The target was a bacterial DUF433 domain-containing protein, possibly a single domain of it, and its binding site was a largely helical surface with adjoining loops.

Target sequence: MKTSVKSVRINDATARDIEQLRRGRRATFSSLASELIAEAAKMRRCPGVVFADGPSGRRARIEGTGIEVWEVIASYLALGKDEKRLKKAYAWLSDRQLLAALGYYRAYPKEMEDLVDANRDMDENIVRERLPFVRRSPR

Starting binder, a 115-residue nanobody: QVQLVESGGGLVQAGGSLRLSCAASGFTNRILLMAWYRQAPGKEREWVAAILIATGRTKYADSVKGRFTISRDNAKNTVYLQMNSLKPEDTAVYYCYVLGSGEYWGQGTQVTVSA

Structure prediction before any mutation:
């Protein structure tokens, strides 16, 4: 992932808020600020999506449901991108909730596809293929 | 060939319990979602419960919340529906639904709850 340094001026009150969020965490000011900026931008672009910590890390979720967006996108792709079939499979989600997930996918397709791919087949063969330096067998 | 085999249905008195199971076989890719639906006589098929396989997250219809529990055994590709405090209005054919590389439905198992 490419990164660059950008400088911003932050008022003292905002800086203090970020420092308060740092307490009890093993995060630098810079790393937390970068996270906050990225998530705020994503939430502004994609209404109905929030971010929360979970056992597999911090990921986008459909607000109010606890369901991670990538899970719905994996289902969408498996259904051939058929929104009617997706709605039937996720009958407990509202149209707004489903559109929030699909809108996030439209805005951040690589983020979603990477998560879908990482969770497609979680067996020993998939681990070997994702760590090619371990696999040296010629074919 | 994909196969879904439901079992555990039957006749039970109100207040009783039943455990349904759905064994899935023949899938080549990871299963994404397993769910239970039900259809009472003269009614449309309705969603009951779901489990998202990757995260284990569960959801329930309001009518069964607190009484039914969906769970899974990943080693056996099997999903269960534990149905407690059964009511006559729970009488229906219960269908297993699986989403993986495609959509699949079981043949259904009858649950009858007598007053």
């Amino acid at each position: 992932m490419k990164t660059s340094v950008k400088s911003v001026r932050i008022n003292d009150a905002t800086a203090r808020d970020i420092e308060q969020l740092r307490r009890g965490r093993r995060a630098t000011f810079s790393s937390l600020a970068s996270e906050l900026i990225a998530e705020a931008a994503k939430m502004r672009r994609c209404p109905g999506v929030v971010f929360a910590d979970g056992p597999s890390g911090r990921r986008a979720r459909i607000e109010g449901t606890g369901i991670e967006v990538w899970e719905v996108i994996a289902s969408y792709l498996a259904l051939g991108k058929d929104e009617k079939r997706l709605k039937k499979a996720y009958a407990w989600l509202s149209d707004r909730q489903l559109l929030a997930a699909l809108g996030y996918y439209r805005a951040y397709p690589k983020e979603m596809e990477d998560l879908v791919d990482a969770n497609r087949d979680m067996d020993e063969n998939i681990v070997r293929e994702r760590l090619p330096f371990v696999r040296r067998s010629p074919r | 060939q994909v196969q879904l085999v439901e079992s555990g249905g039957g006749l039970v008195q109100a207040g009783g319990s039943l455990r349904l199971s759905c064994a899935a076989s023949g899938f080549t890719n990871r299963i994404l979602l397993m769910a239970w639906y039900r259809q009472a006589p003269g009614k449309e098929r309705e969603w009951v419960a779901a489990i998202l396989i990757a995260t284990g997250r569960t959801k329930y219809a309001d009518s069964v919340k607190g009484r039914f529990t969906i769970s899974r055994d990943n080693a056996k590709n099997t999903v269960y529906l534990q149905m407690n405090s059964l009511k006559p209005e729970d009488t229906a054919v219960y269908y297993c639904y699986v989403l993986g590389s495609g959509e699949y439905w079981g043949q259904g198992t009858q649950v009858t709850v007598s007053a």

Residues are numbered sequentially along each chain, not by an antibody scheme. At the start, the binder's CDR2 lay against target T65 to E71, its CDR1 reached target A74, Y90 and R120, and its CDR3 met target S75, L79 and R85. Binder L33, W47, A50 and K59 gathered around target W92. All structures and binding outcomes here were computed predictions, not laboratory measurements. Each round started from the best design so far and was compared with it.

## Round 1: R57T+S101Q

With R57T+S101Q, the complex was predicted to form about as readily as before. Binder R57 had rested on target G66 and I67 and hydrogen-bonded to the G66 backbone, but lay near the like-charged target R61. T57 only grazed this loop, and the pose shifted. Binder position 101 scarcely reached target A78 in either form. Relief of repulsion may have offset the lost contacts. Neither substitution was kept.

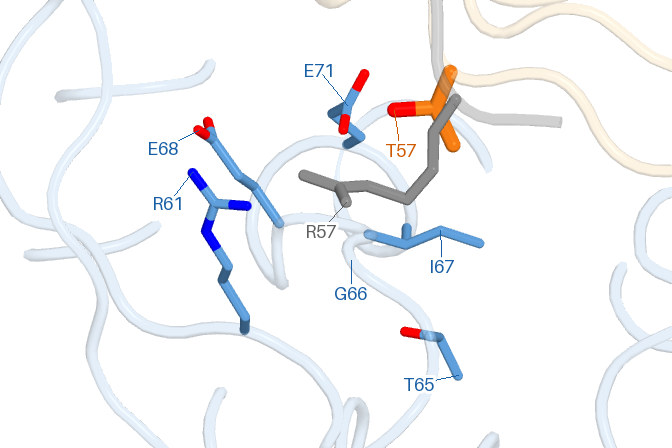
R57T, with the old side chain gray, the new one orange and target residues, including R61, G66 and I67, blue. Throughout, dashed lines are the polar contacts of just the one model drawn; the text follows the consensus of the predictions, so the two can differ.

## Round 2: R30Q

With R30Q, the modelled binder appeared to bind more tightly. In CDR1, R30 had lain against target R120, pairing two positive side chains. Q30 instead hydrogen-bonded to the backbone and side chain of target N119 and contacted target D123. A neutral amide probably suited this polar patch better than another positive charge. R30Q was carried forward.

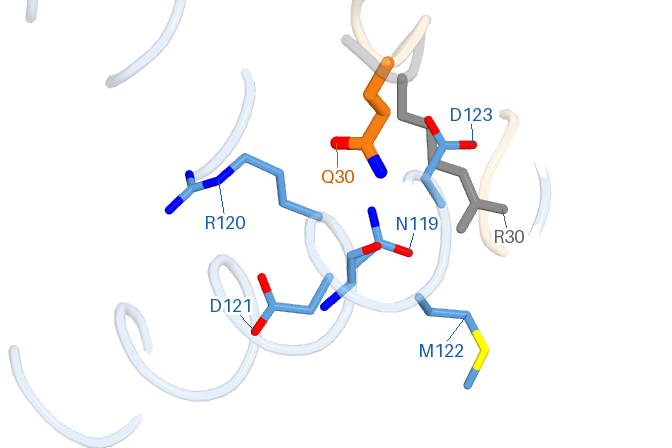
R30Q beside target N119, R120 and D123.

## Round 3: L33I

Carrying L33I, the binder formed a predicted interaction weaker than that of the best design so far. Both isomers contacted target Y90 from CDR1. Elsewhere, binder K59 lost its packing with target T65, while binder W47 and L52 gained contacts with target A91 and W92, respectively. These changes did not clearly explain the decline. L33 was retained.

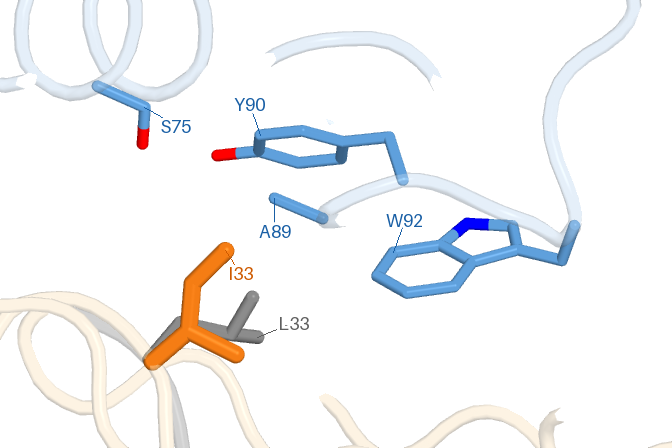
L33I beside target A89, Y90 and W92.

## Round 4: L52S

After L52S, the complex was expected to form far less readily. In CDR2, L52 had nestled against target I67, E71 and Y90, whereas serine offered only a hydrogen bond to E71. Binder T55 and K59 also lost their hydrogen bonds to the target. Leucine's nonpolar bulk probably both filled this space and positioned the loop, and L52 stayed.

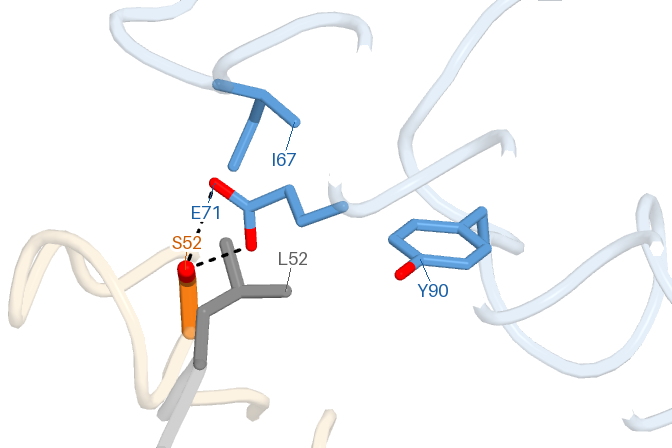
L52S beside target I67, E71 and Y90.

## Round 5: T55S

With T55S, the binder was predicted to bind about as tightly. Serine preserved this CDR2 residue's side-chain hydrogen bond to target E71 but gave up threonine's packing against it, while the binder backbone at 54 and 55 gained hydrogen bonds to E71. The shared hydroxyl seemed to matter more than threonine's methyl group. T55S was not adopted.

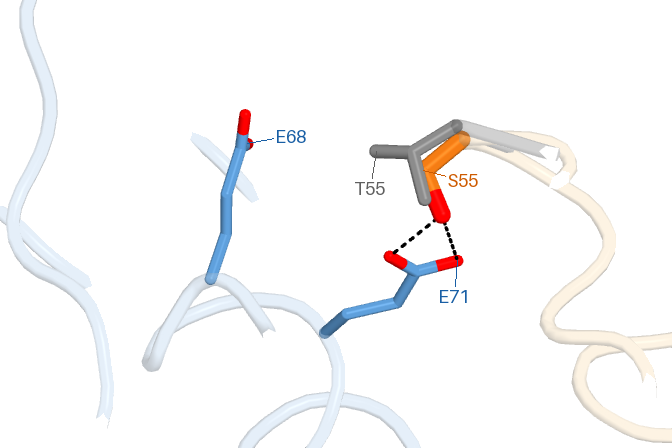
T55S beside target E68 and E71.

## Round 6: A54G

Carrying A54G, the binder formed a stronger computed interaction than the best design so far. A54, in CDR2, had touched target W70. With its methyl group gone, the backbones of binder G54 and T55 both hydrogen-bonded to target E71. Similar bonds had brought no net gain in round 5, so glycine's small size or backbone freedom may also have contributed. A54G was carried forward alongside R30Q.

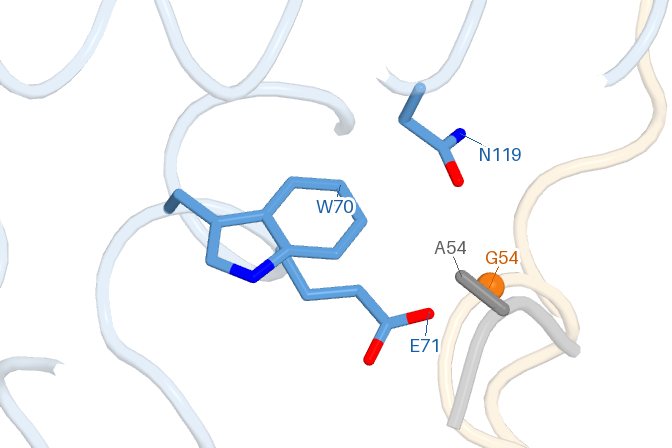
A54G beside target W70 and E71.

## Round 7: G54K

G54K gave a complex predicted to form less readily. Lysine lay against target W70, hydrogen-bonded to the target N119 backbone and formed a salt bridge with target D121. However, glycine's backbone bond to target E71 disappeared, and binder Q30 lost a hydrogen bond to N119 and its contact with target D123. The new interactions apparently did not repay those displaced, and G54 remained.

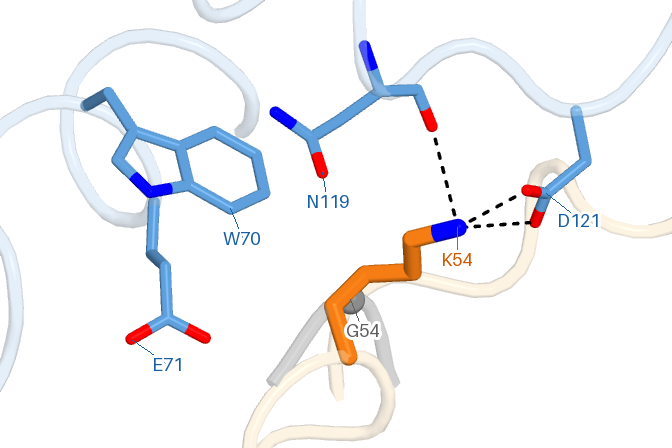
G54K beside target W70, E71, N119 and D121.

## Round 8: L32S+T55G

With L32S+T55G, the modelled binder appeared to bind far less tightly. L32 in CDR1 had contacted target A74, while T55 had fitted against target E68, W70 and E71 and hydrogen-bonded to E71. The variant could not be placed reliably, leaving its contacts unknown. Losing either the nonpolar contact or the hydroxyl could have been responsible, and both substitutions were discarded.

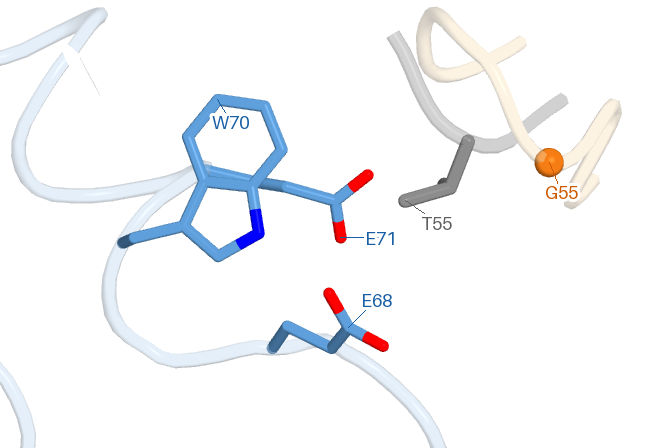
T55G with target E68, W70 and E71.

## Round 9: L52F+G54H

Carrying L52F+G54H, the binder had a far weaker predicted interaction than the best design so far. Rings replaced both the leucine seated against target I67, E71 and Y90 and the glycine bonded to E71. No dependable binding arrangement emerged. Crowding of CDR2 was plausible, but could not be assigned to either substitution alone. Neither was kept.

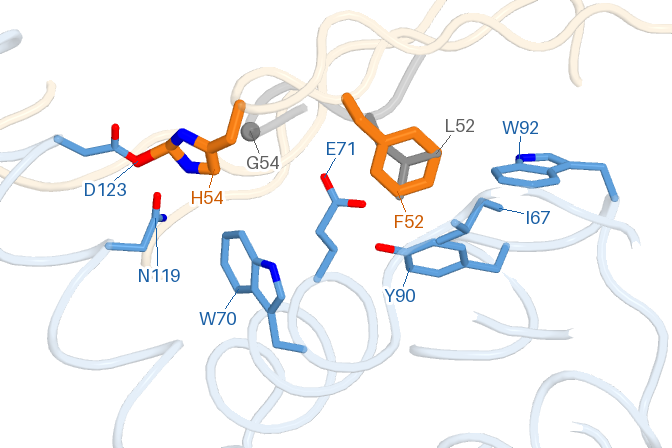
L52F+G54H with target I67, W70, E71 and Y90.

## Round 10: G54L

After G54L, the complex was expected to form far less readily. Leucine reached target W70, but the binder backbone at 54 and 55 no longer bonded to target E71, and binder Q30 lost a hydrogen bond to target N119. As with lysine, added bulk seemed to disturb the polar network, here without any new polar bond in return. G54 was retained.

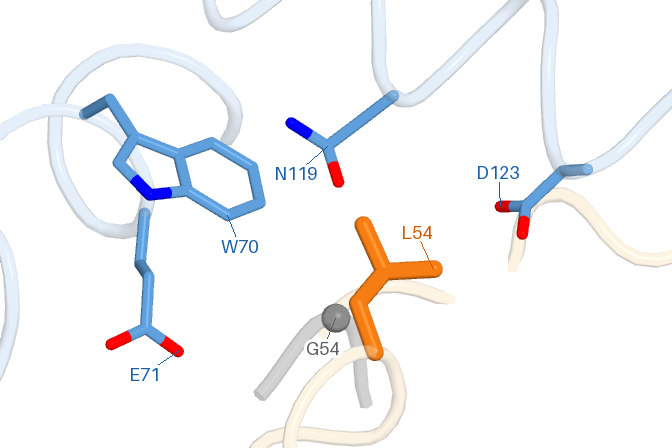
G54L beside target W70, E71 and N119.

## Round 11: A50K

With A50K, the binder was predicted to bind far less tightly. The small A50, at the start of CDR2, had sat directly against target W92. The lysine variant's position on the target was uncertain, but a long, charged side chain probably could not be accommodated against the indole ring. A50 stayed.

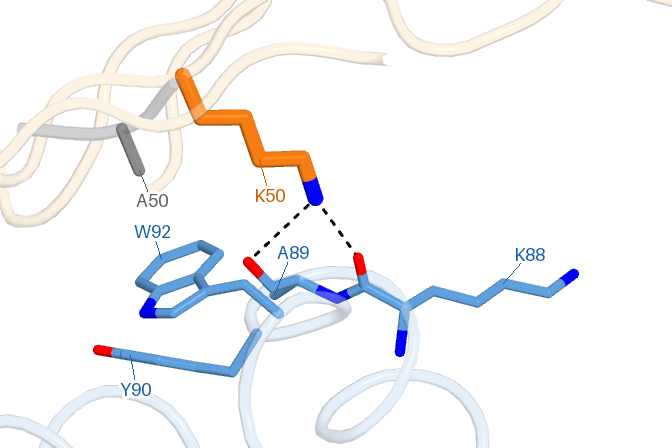
A50K with target Y90 and W92.

## Round 12: T55H

Carrying T55H, the binder formed a much weaker computed interaction than the best design so far. Histidine kept only the contact with target E68, giving up threonine's packing with target W70 and E71 and its hydrogen bonds to E71. Binder G54 also lost its bond to E71. Given the tolerance of serine, this suggested a need for a small hydroxyl-bearing residue. T55H was dropped.

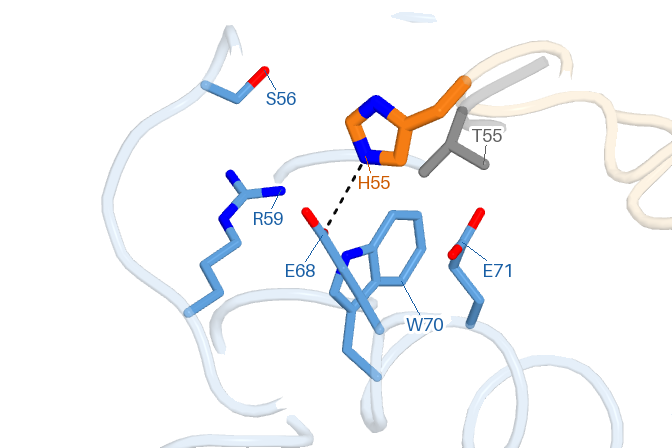
T55H beside target E68, W70 and E71.

## Round 13: I53W

Following I53W, the complex was predicted to form about as readily. Isoleucine and tryptophan alike made only marginal contact with target E71. Unlike its CDR2 neighbours, this side chain lay largely outside the interface, which probably explained why a large ring was tolerated. I53W was not carried forward.

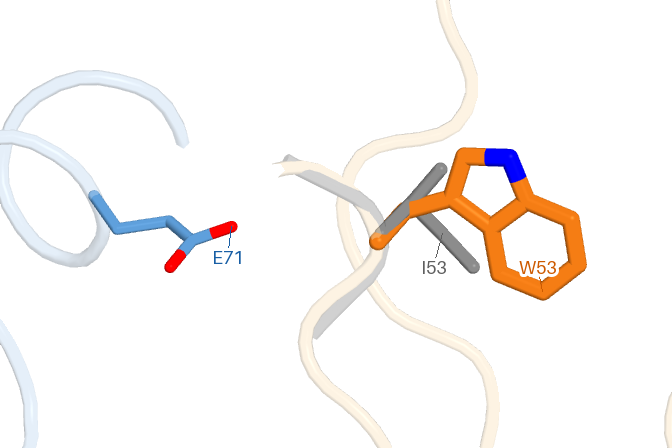
I53W with target E71.

## Round 14: R57V+G100S

With R57V+G100S, the modelled binder appeared to bind more tightly. Valine removed the positive charge near target R61, surrendered arginine's hydrogen bond to the target G66 backbone and only skimmed target T65 to I67. Position 100 in CDR3 remained at the fringe of target A78. Binder L33 gained contact with target W92, while binder E103 lost its contact with target L79 and its salt bridge to target R85.

Reduced repulsion may have helped, but removing the same charge in round 1 had brought no net gain, and neither substitution was tested alone. Both were carried forward.

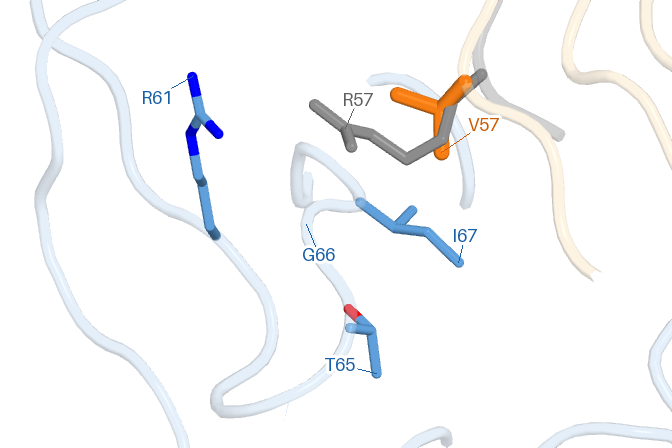
R57V beside target R61, T65, G66 and I67.

## Round 15: G54R

Carrying G54R, the binder formed a predicted interaction far weaker than that of the best design so far. Arginine exchanged glycine's backbone bond for salt bridges with target E68 and E71 and packing against target W70 and E71, but approached the positive target R59. The pose shifted, and binder Q30, L52 and T55 each lost an interaction. Even complementary charge seemed unable to offset bulk here, and G54 remained.

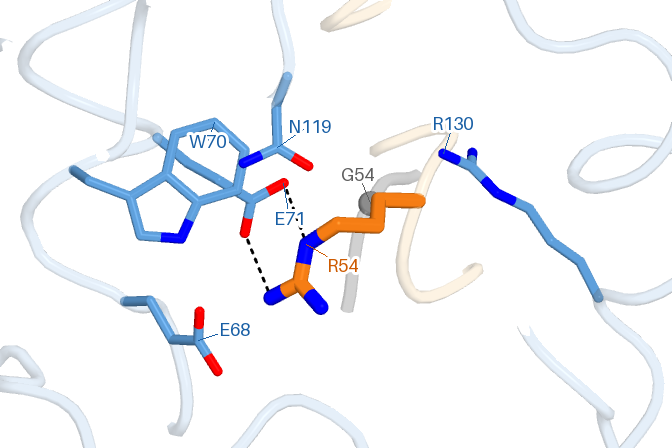
G54R beside target E68, W70 and E71.

## Round 16: E103F

After E103F, the complex was expected to form about as readily. In CDR3, E103 had by now only brushed target K88 and A89, whereas phenylalanine lay against both and against target L79 and R85. Meanwhile, binder Q30 lost its hydrogen bond to target N119, and binder L52 its contact with target Y90. Gains and losses may have cancelled, and E103F was not adopted.

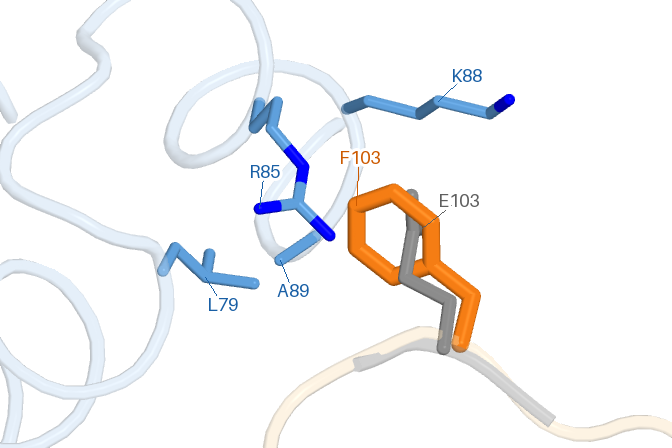
E103F beside target L79, R85, K88 and A89.

## Final design and target preferences

The best design overall came from round 14 and carried R30Q+A54G+R57V+G100S. It was predicted to bind far better than the starting nanobody, with a confidently modelled interface.

Final sequence: QVQLVESGGGLVQAGGSLRLSCAASGFTNQILLMAWYRQAPGKEREWVAAILIGTGVTKYADSVKGRFTISRDNAKNTVYLQMNSLKPEDTAVYYCYVLSSGEYWGQGTQVTVSA

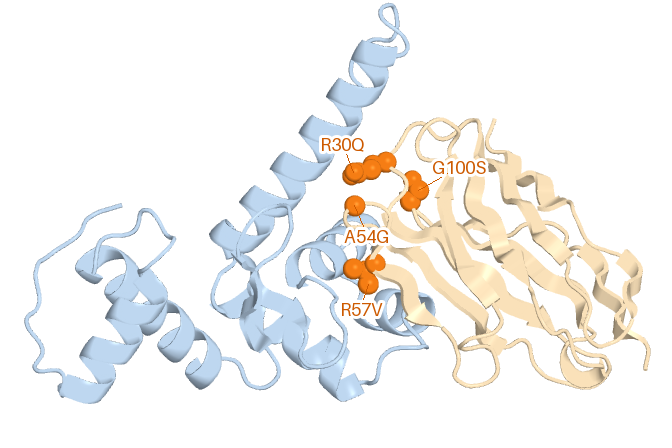
The final complex, with the target pale blue, the binder pale orange and side chains that differ from the start as orange spheres.

The predictions favored a compact CDR2 fitted around target E71: leucine at binder position 52 for nonpolar packing, glycine at 54 for a close backbone approach, and threonine or serine at 55 for a hydroxyl bond. At binder position 30, they preferred neutral glutamine, facing target N119 and D123, to arginine. Target W92 was covered by binder L33, W47, A50 and K59, with leucine preferred to isoleucine at 33 and small, nonpolar alanine to lysine at 50. Binder L32 and L99 added nonpolar contacts along target A74, S75 and L79, although neither was varied alone. Binder V57 and S100 were supported only as a pair, and aromatic residues at 53 or 103 brought no advantage.

The changes to avoid, according to the predictions, were a small polar residue at binder position 52, a long charged one at 50, and bulky side chains at 54 or 55, even when they offered new salt bridges.